Engineer: The target is holo-[acyl-carrier-protein] synthase from a Pseudomonadota bacterium.

Target sequence: MRAFDMELIGSGVDIVDNRRIQRIYGRYPEAFARRILHARELEEFSAEANKPQYLASRFSVKEAISKAFGLGIRSPMSWRNICITHDTLGKPEAHFEEVLRSHLGMEALQVSVSISHEQDYTVAHAIAFGTRL

Starting minibinder: DRRRREEAIIRAIRDIVKIAMRMNDEDAIDDVQGVLEEYFSDEYDTLDALDFVLEVEEEYEEREEERRQ

Co-folded model of the target and the binder:
Amino acid sequence: MRAFDMELIGSGVDIVDNRRIQRIYGRYPEAFARRILHARELEEFSAEANKPQYLASRFSVKEAISKAFGLGIRSPMSWRNICITHDTLGKPEAHFEEVLRSHLGMEALQVSVSISHEQDYTVAHAIAFGTRL
Amino acid sequence: DRRRREEAIIRAIRDIVKIAMRMNDEDAIDDVQGVLEEYFSDEYDTLDALDFVLEVEEEYEEREEERRQ
């Protein structure tokens, strides 16, 4: 029922070389995380065992989201305005700060994301749906 | 000539990042990343643009430390 009220906004995919993430993390460990992570993600990050992989997942999925909207990362589509959580089954979910949701002009914004890891690469995909007022 | 013009624009972008940092304007810094990706895409993918901004941020912080002695 509710699905037929939604319009497809777009989809995006991003592939990142984990070795590039690790190199940047090695040079700017605090600044890199601070720039791309939402405040709640920063709290989770501090306890992560594999910090480069955490950063790769968040970088790639947020890139995929920006591509799904056709916008690129720029205000208010910023790294820190997007928070990725996992539900009880471990499925990633994207959450958006109100300033970003308001900018997109949509009351019901729904984004579905998927993240996959290999040793050298991380792949993320996003599909965005919205309803207009 | 084109290379010289592009180098001048990149230098101006570095200055914009430093100004944004002095003003604590994170949104402006994100916008610079977008400009690099969109208009200099041959040289800057998203990670290159991020690395650029992080490098300028480090330079800015070093200069601030020197000012404080």

Analyst: All structures and binding changes here are computed, with none confirmed by measurement.

Engineer: The first round changes binder Leu54 to Ile and Glu55 to Ile, in helix 3. Leu54 rests against target Tyr28, Ala31 and Phe32, while Glu55 grazes Tyr28. What happens?

Analyst: Predicted affinity is about the same, so the starting design remains the incumbent. Both isoleucines meet target Tyr28, and Ile54 keeps Phe32 but loses Ala31. A similar hydrophobic shape seems adequate at 54.

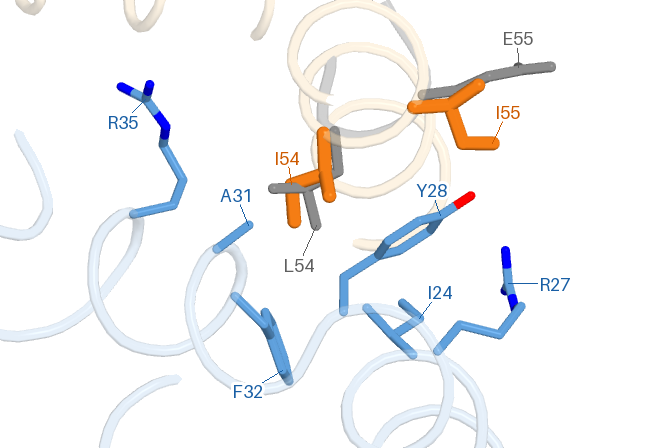
Leu54 to Ile and Glu55 to Ile near target Tyr28, Ala31 and Phe32, with old side chains gray, new ones orange and target residues blue. The close-ups each come from a single predicted structure, whose polar contacts are dashed; only those that persist from model to model count as bonds in the text.

Engineer: What about binder Leu54 to Lys, with Glu26 to Met? Glu26, in helix 2, forms a salt bridge with target Arg35.

Analyst: The predicted effect is strongly negative, and no reliable pose emerges. Putting a charge against the target's aromatic patch is a plausible cause, though the acid at 26 disappears too.

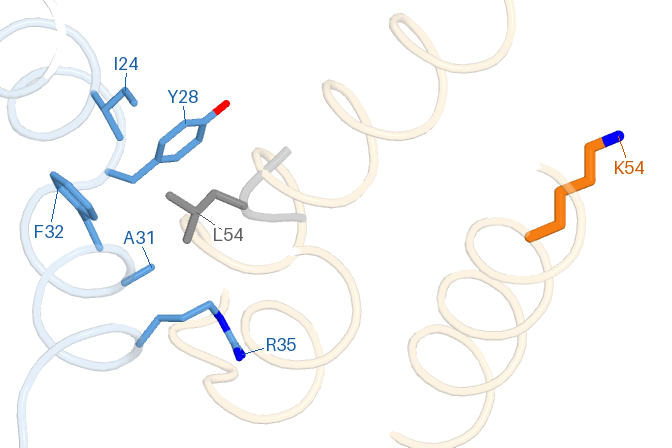
Leu54 to Lys, overlaid on the earlier pose, near target Tyr28, Ala31 and Phe32.

Engineer: Next come binder Leu50 to Ala and Glu55 to Met. Leu50, in helix 3, nestles against target Phe32, Arg35, Ile36 and Phe59.

Analyst: The pair is predicted to weaken binding. Met55 only brushes target Tyr28, as glutamate does, while Ala50 makes no lasting contact. Alanine is probably too short to reach that hydrophobic surface.

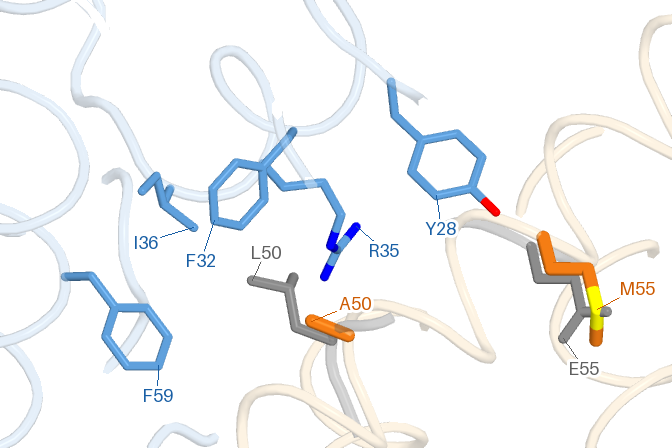
Leu50 to Ala and Glu55 to Met, with target Tyr28, Phe32, Ile36 and Phe59.

Engineer: And binder Glu38 to Asp with Leu47 to Glu? Glu38 pairs with target Arg74, and Leu47, early in helix 3, lies against target Arg20, Ile21, Ile24 and Phe59.

Analyst: This is predicted to destabilize the complex severely, leaving its arrangement uncertain. Burying a carboxylate among the target's isoleucines is likely costly, and the shorter Asp38 may also struggle to reach its partner.

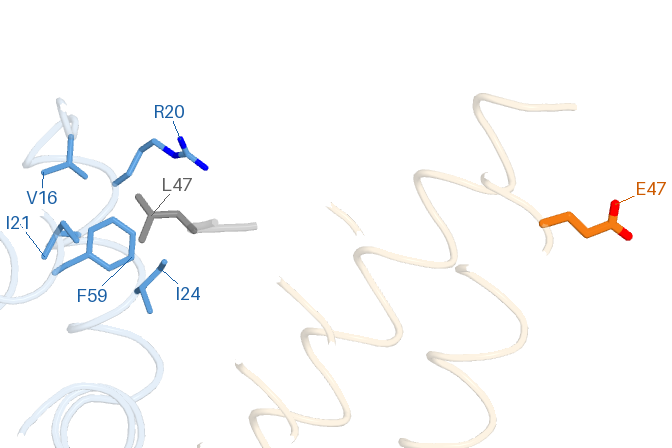
Leu47 to Glu, superimposed on the earlier pose, among target Arg20, Ile21, Ile24 and Phe59.

Engineer: How do binder Asp27 to Tyr and Leu54 to Tyr fare? Asp27, in helix 2, sits against target loop residue Ser75.

Analyst: Predicted affinity is much lower. Tyr27 touches target Ser75 and Ser78 and hydrogen-bonds to Asn81, while Tyr54 adds target Ile24 and Arg35. However, binder Leu50 loses Ile36 and Phe59, and binder Asp30 loses Arg35. The rings may push the binder out of position.

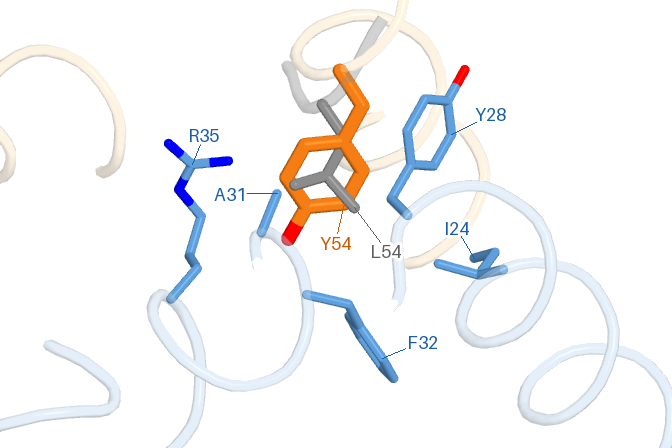
Leu54 to Tyr beside target Ile24, Tyr28, Phe32 and Arg35.

Engineer: Consider binder Asp30 to Glu and Leu47 to Phe. Asp30, in helix 2, bridges target Arg35 and Arg80.

Analyst: The combination is computed to be unfavorable. Phe47 retains leucine's partners, while Glu30 keeps target Arg80 and touches Ser78 but gives up Arg35. Either the lost bridge or the added bulk could explain it.

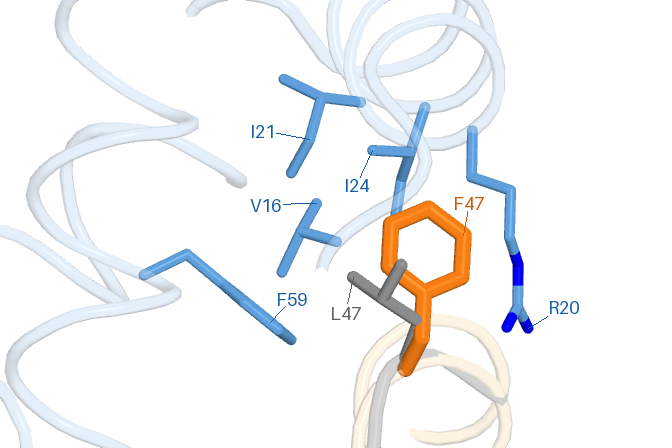
Leu47 to Phe among target Arg20, Ile21, Ile24 and Phe59.

Engineer: Late in helix 3, binder Glu57 pairs with target Arg34 and Arg35, and Glu58 leans on target Tyr28. What of Glu57 to Asp and Glu58 to Arg?

Analyst: The predicted effect is roughly neutral, and the incumbent stays. Asp57 drops the salt bridges, while Arg58 still meets target Tyr28. These peripheral positions appear tolerant.

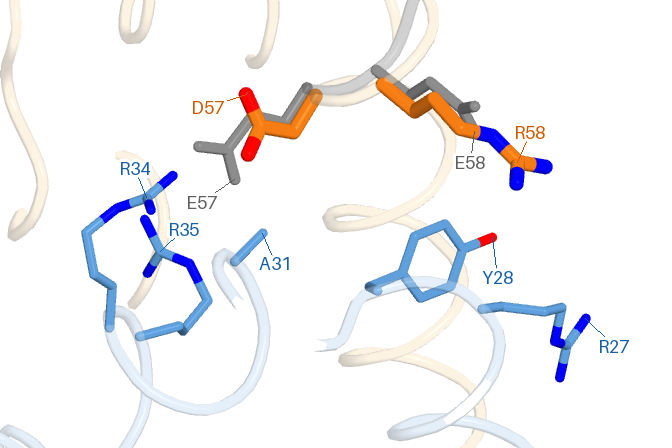
Glu57 to Asp and Glu58 to Arg near target Tyr28, Arg34 and Arg35.

Engineer: This round takes binder Leu47 to Tyr and Leu54 to Asn, each on its hydrophobic patch.

Analyst: It is predicted to weaken binding sharply, with no dependable placement of the binder. Both replacements bring polar groups to nonpolar surfaces, probably shedding water without finding hydrogen bonds in return.

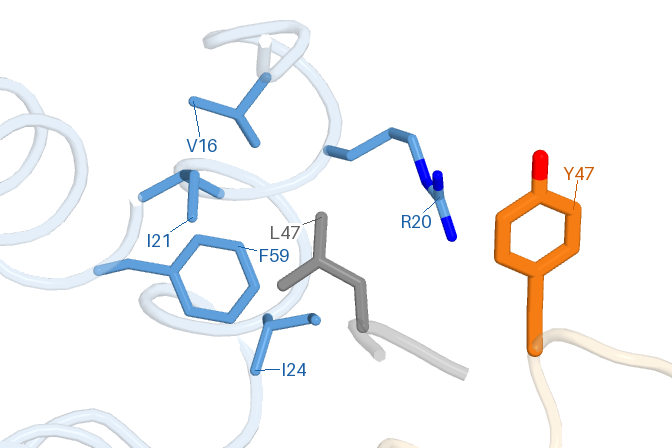
Leu47 to Tyr, mapped onto the earlier pose, near target Ile21, Ile24 and Phe59.

Engineer: What about binder Asp45 to Tyr and Glu57 to Ile? Asp45, in the loop before helix 3, pairs with target Arg20.

Analyst: They are computed to be highly unfavorable, and the pose is unresolved. Removing two acids that face target arginines may cost too much attraction, or tyrosine may disturb the binder's loop.

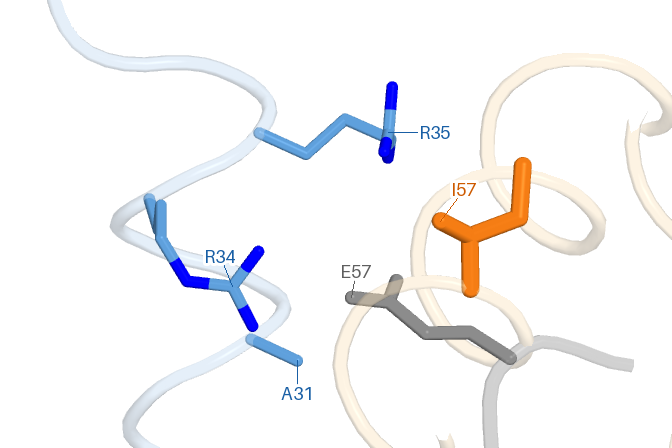
Glu57 to Ile, placed on the earlier pose, near target Ala31, Arg34 and Arg35.

Engineer: Now binder Leu47 to Phe and Leu50 to Asn, the neighbors that share target Phe59.

Analyst: Predicted affinity falls steeply, without a trustworthy pose. The earlier Phe47 variant suffers less, which casts suspicion on the polar Asn50, although the partner replacements differ.

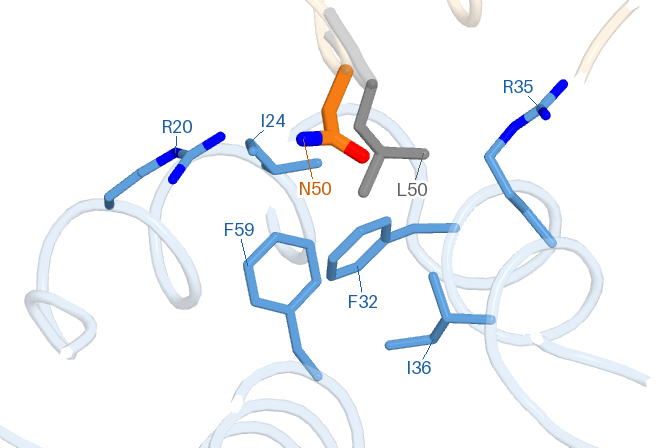
Leu50 to Asn near target Phe32, Ile36 and Phe59.

Engineer: In helix 2, binder Glu26 pairs with target Arg35, and Gln33 skims Arg35 and Trp79. How about Glu26 to Trp and Gln33 to Leu?

Analyst: Predicted binding hardly moves, so neither is kept. Trp26 lies against target Arg35 and Arg80, and Leu33 against Trp79. That packing may offset the bridges to Arg35 lost at binder positions 26 and 30.

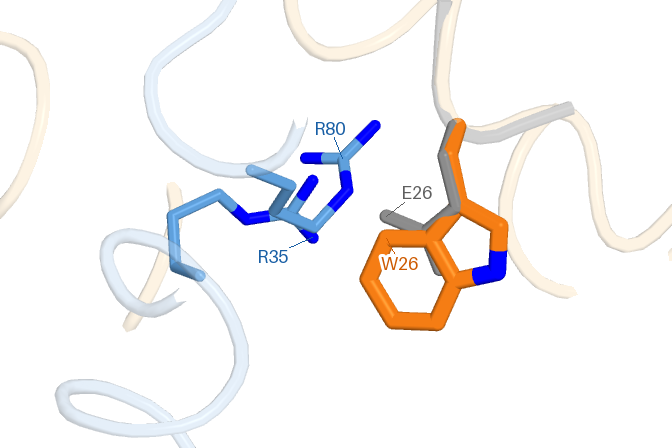
Glu26 to Trp beside target Arg35 and Arg80.

Engineer: Next are binder Asp31 to Asn and Val53 to His. Asp31 hydrogen-bonds to the backbone of target Ser75, and Val53 just reaches target Arg35.

Analyst: The predicted effect is negative. Asn31 keeps the hydrogen bond and His53 remains marginal, but binder Glu26 and Glu57 lose their bridges to target Arg35. Histidine may disturb that arginine, or the missing charge at 31 may matter.

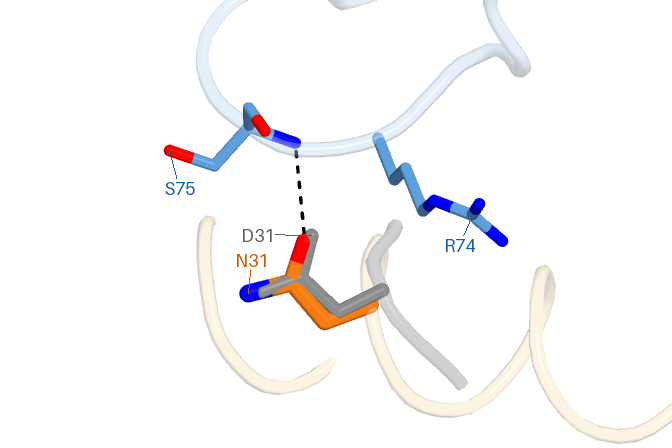
Asp31 to Asn near target Arg74 and Ser75.

Engineer: And binder Gly34 to Lys with Asp45 to Glu? Gly34, in helix 2, has only slight contact with target Ile73, and Asp45 has its bridge to target Arg20.

Analyst: Predicted affinity is essentially unchanged, and the incumbent holds. Glu45 preserves the bridge, and Lys34 settles against target Gly72 and Arg74. Binder Thr46 loses its hydrogen bond to target Glu63, so gains and losses may cancel.

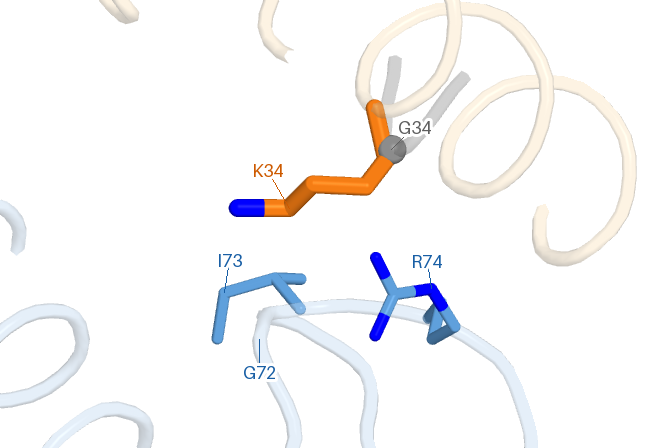
Gly34 to Lys alongside target Gly72, Ile73 and Arg74.

Engineer: What follows from binder Asp27 to Gln and Asp45 to Gln, opposite target Ser75 and Arg20 respectively?

Analyst: No clear change is predicted, and neither carries forward. Gln27 stays on target Ser75 and hydrogen-bonds to the Met77 backbone, while Gln45 has no stable contact. The bridge from 45 looks dispensable here, so its loss alone is unlikely to explain the Tyr45 variant.

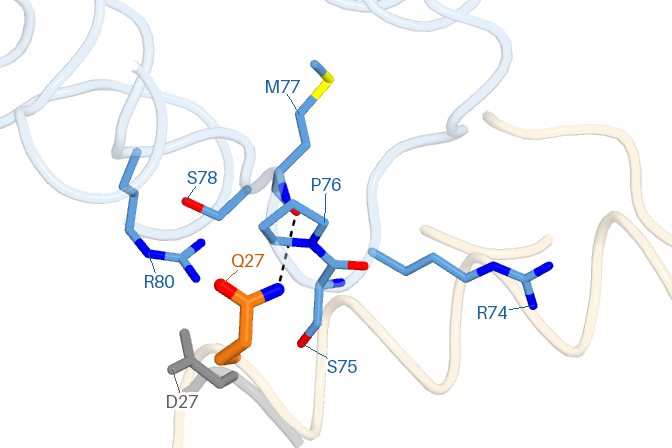
Gln replacing Asp27 near target Ser75, Met77 and Arg80.

Engineer: Then binder Asp27 to Asn, again beside target Ser75, with Leu47 to Lys in the hydrophobic patch?

Analyst: This is predicted to destabilize the complex greatly, and no convincing pose forms. Since an amide at 27 seems tolerable, the likelier cause is Lys47, which puts a positive charge among hydrophobic residues beside target Arg20.

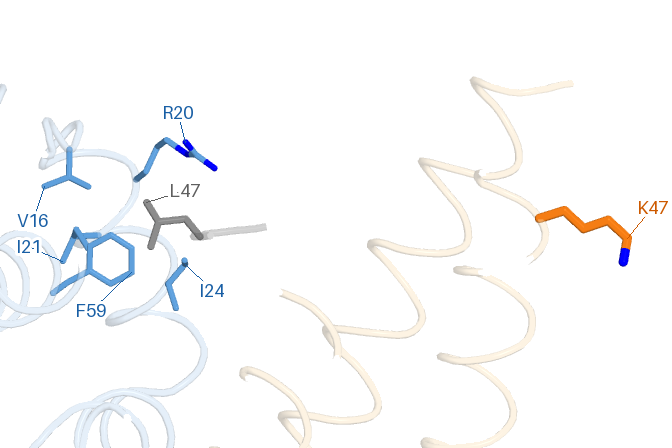
Leu47 to Lys, laid over the earlier pose, near target Arg20, Ile21, Ile24 and Phe59.

Engineer: Suppose binder Asp31 to Trp, at the Ser75 backbone contact, accompanies Leu54 to Tyr.

Analyst: The predicted effect is heavily negative. Trp31 finds no steady partner. Tyr54 again spreads to target Ile24 and Arg35, while binder Ile29 and Asp30 lose Arg35. Both Tyr54 variants break that Asp30 bridge, suggesting crowding, though neither isolates the tyrosine.

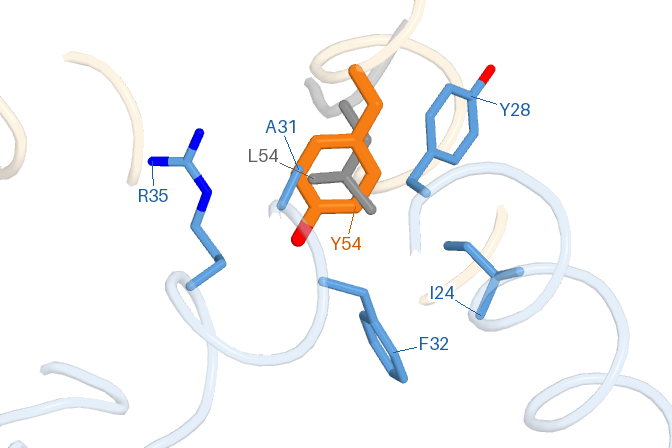
Leu54 to Tyr among target Ile24, Tyr28, Ala31, Phe32 and Arg35.

Engineer: What about binder Asp31 to Phe and Val53 to Leu, facing target Ser75 and Arg35?

Analyst: Predicted affinity is lower. Phe31 cannot make the hydrogen bond and has no lasting contact. Leu53 presses on target Arg35, which trades binder Glu26 and Ile29 for binder Asp25. That rearrangement apparently fails to compensate.

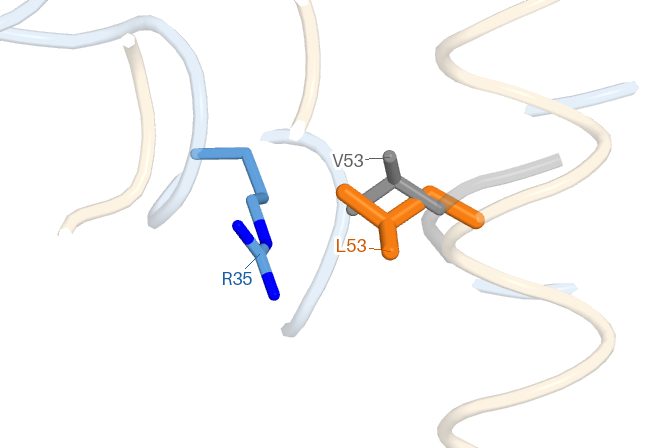
Val53 to Leu next to target Arg35.

Engineer: Next, binder Gln33 to Glu and Gly34 to Ala. Gln33 lightly touches target Arg35 and Trp79, and Gly34 does the same with Ile73.

Analyst: The pair is predicted to strengthen binding and becomes the incumbent. Glu33 forms a salt bridge with target Arg35 and a hydrogen bond to Trp79, while binder Glu26 switches from Arg35 to Arg80. Ala34 rests on target Arg74 and should suit a helix better than glycine. Either replacement could contribute.

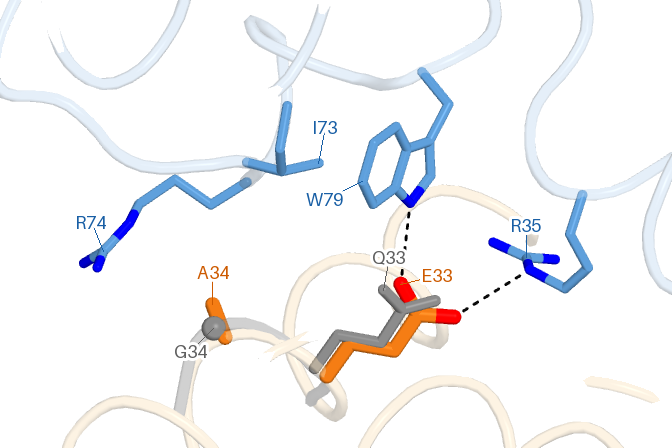
Gln33 to Glu and Gly34 to Ala with target Arg35, Ile73, Arg74 and Trp79.

Engineer: On that design, how do binder Ile19 to Arg and Leu50 to Val fare? Ile19, in helix 1, has no regular target contact, and Leu50 now touches target Ile36, Phe59 and Trp79.

Analyst: They are computed to be favorable, and both are kept. Arg19 stays off the interface, while Val50 meets target Phe32 and Trp79. Binder Leu47 gains Phe32, binder Asp27 hydrogen-bonds to Ser75, and binder Glu37 no longer sits near the like-charged target Glu63. Valine may allow a snugger fit while retaining bulk that alanine lacks, but its effect is not separated from that of Arg19.

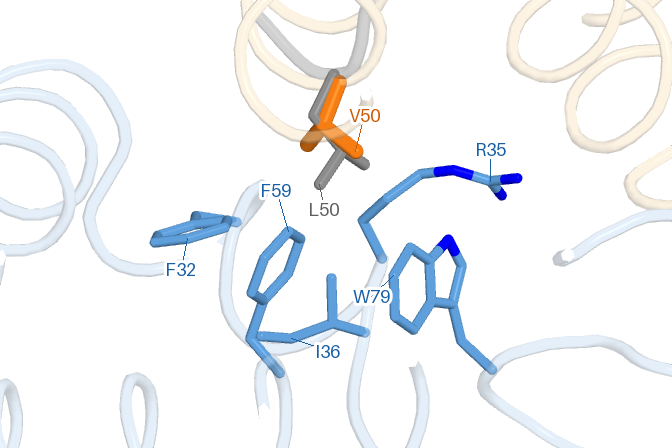
Leu50 to Val near target Phe32, Ile36, Phe59 and Trp79.

Engineer: Which design is best overall?

Analyst: The one combining Ile19 to Arg, Gln33 to Glu, Gly34 to Ala and Leu50 to Val. Its interface is confidently modelled, and its predicted affinity exceeds that of the start.

Final sequence: DRRRREEAIIRAIRDIVKRAMRMNDEDAIDDVEAVLEEYFSDEYDTLDAVDFVLEVEEEYEEREEERRQ

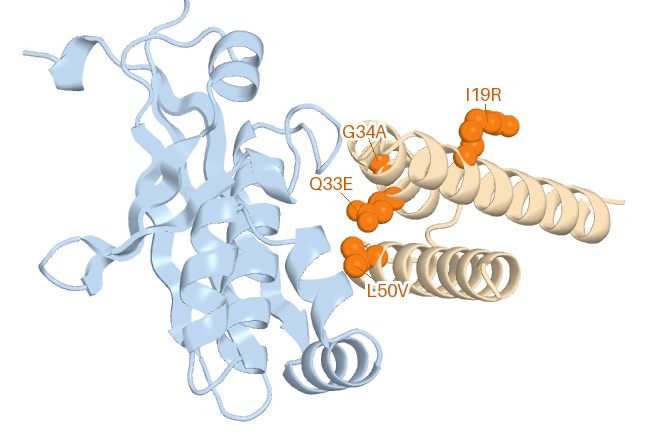
The final complex, with the target pale blue, the binder pale orange and side chains that differ from the start as orange spheres.

Engineer: What does this target want from a binder?

Analyst: The predictions favor moderately sized aliphatic side chains on binder helix 3: leucine at 47, valine or leucine at 50, and leucine or isoleucine at 54. These cover the target surface around Ile21, Ile24, Tyr28, Phe32, Phe59 and Trp79, with binder Thr46 hydrogen-bonding to target Glu63.

Around that core, they favor acids facing the target's arginines: binder Asp30 and Glu33 at Arg35, Asp27 and Asp30 at Arg80, Glu38 at Arg74, and Asp48 at Arg20. Binder Asp31 holds the target's Ser75 backbone, with a small Ala34 nearby. Binder positions 26, 45, 55, 57 and 58 accept some variation.

They disfavor charged, polar or aromatic replacements at binder 47 and 54, alanine or asparagine at 50, and variants that replace Asp31 or enlarge Val53. Because every replacement comes paired with another, these single-position preferences remain inferences.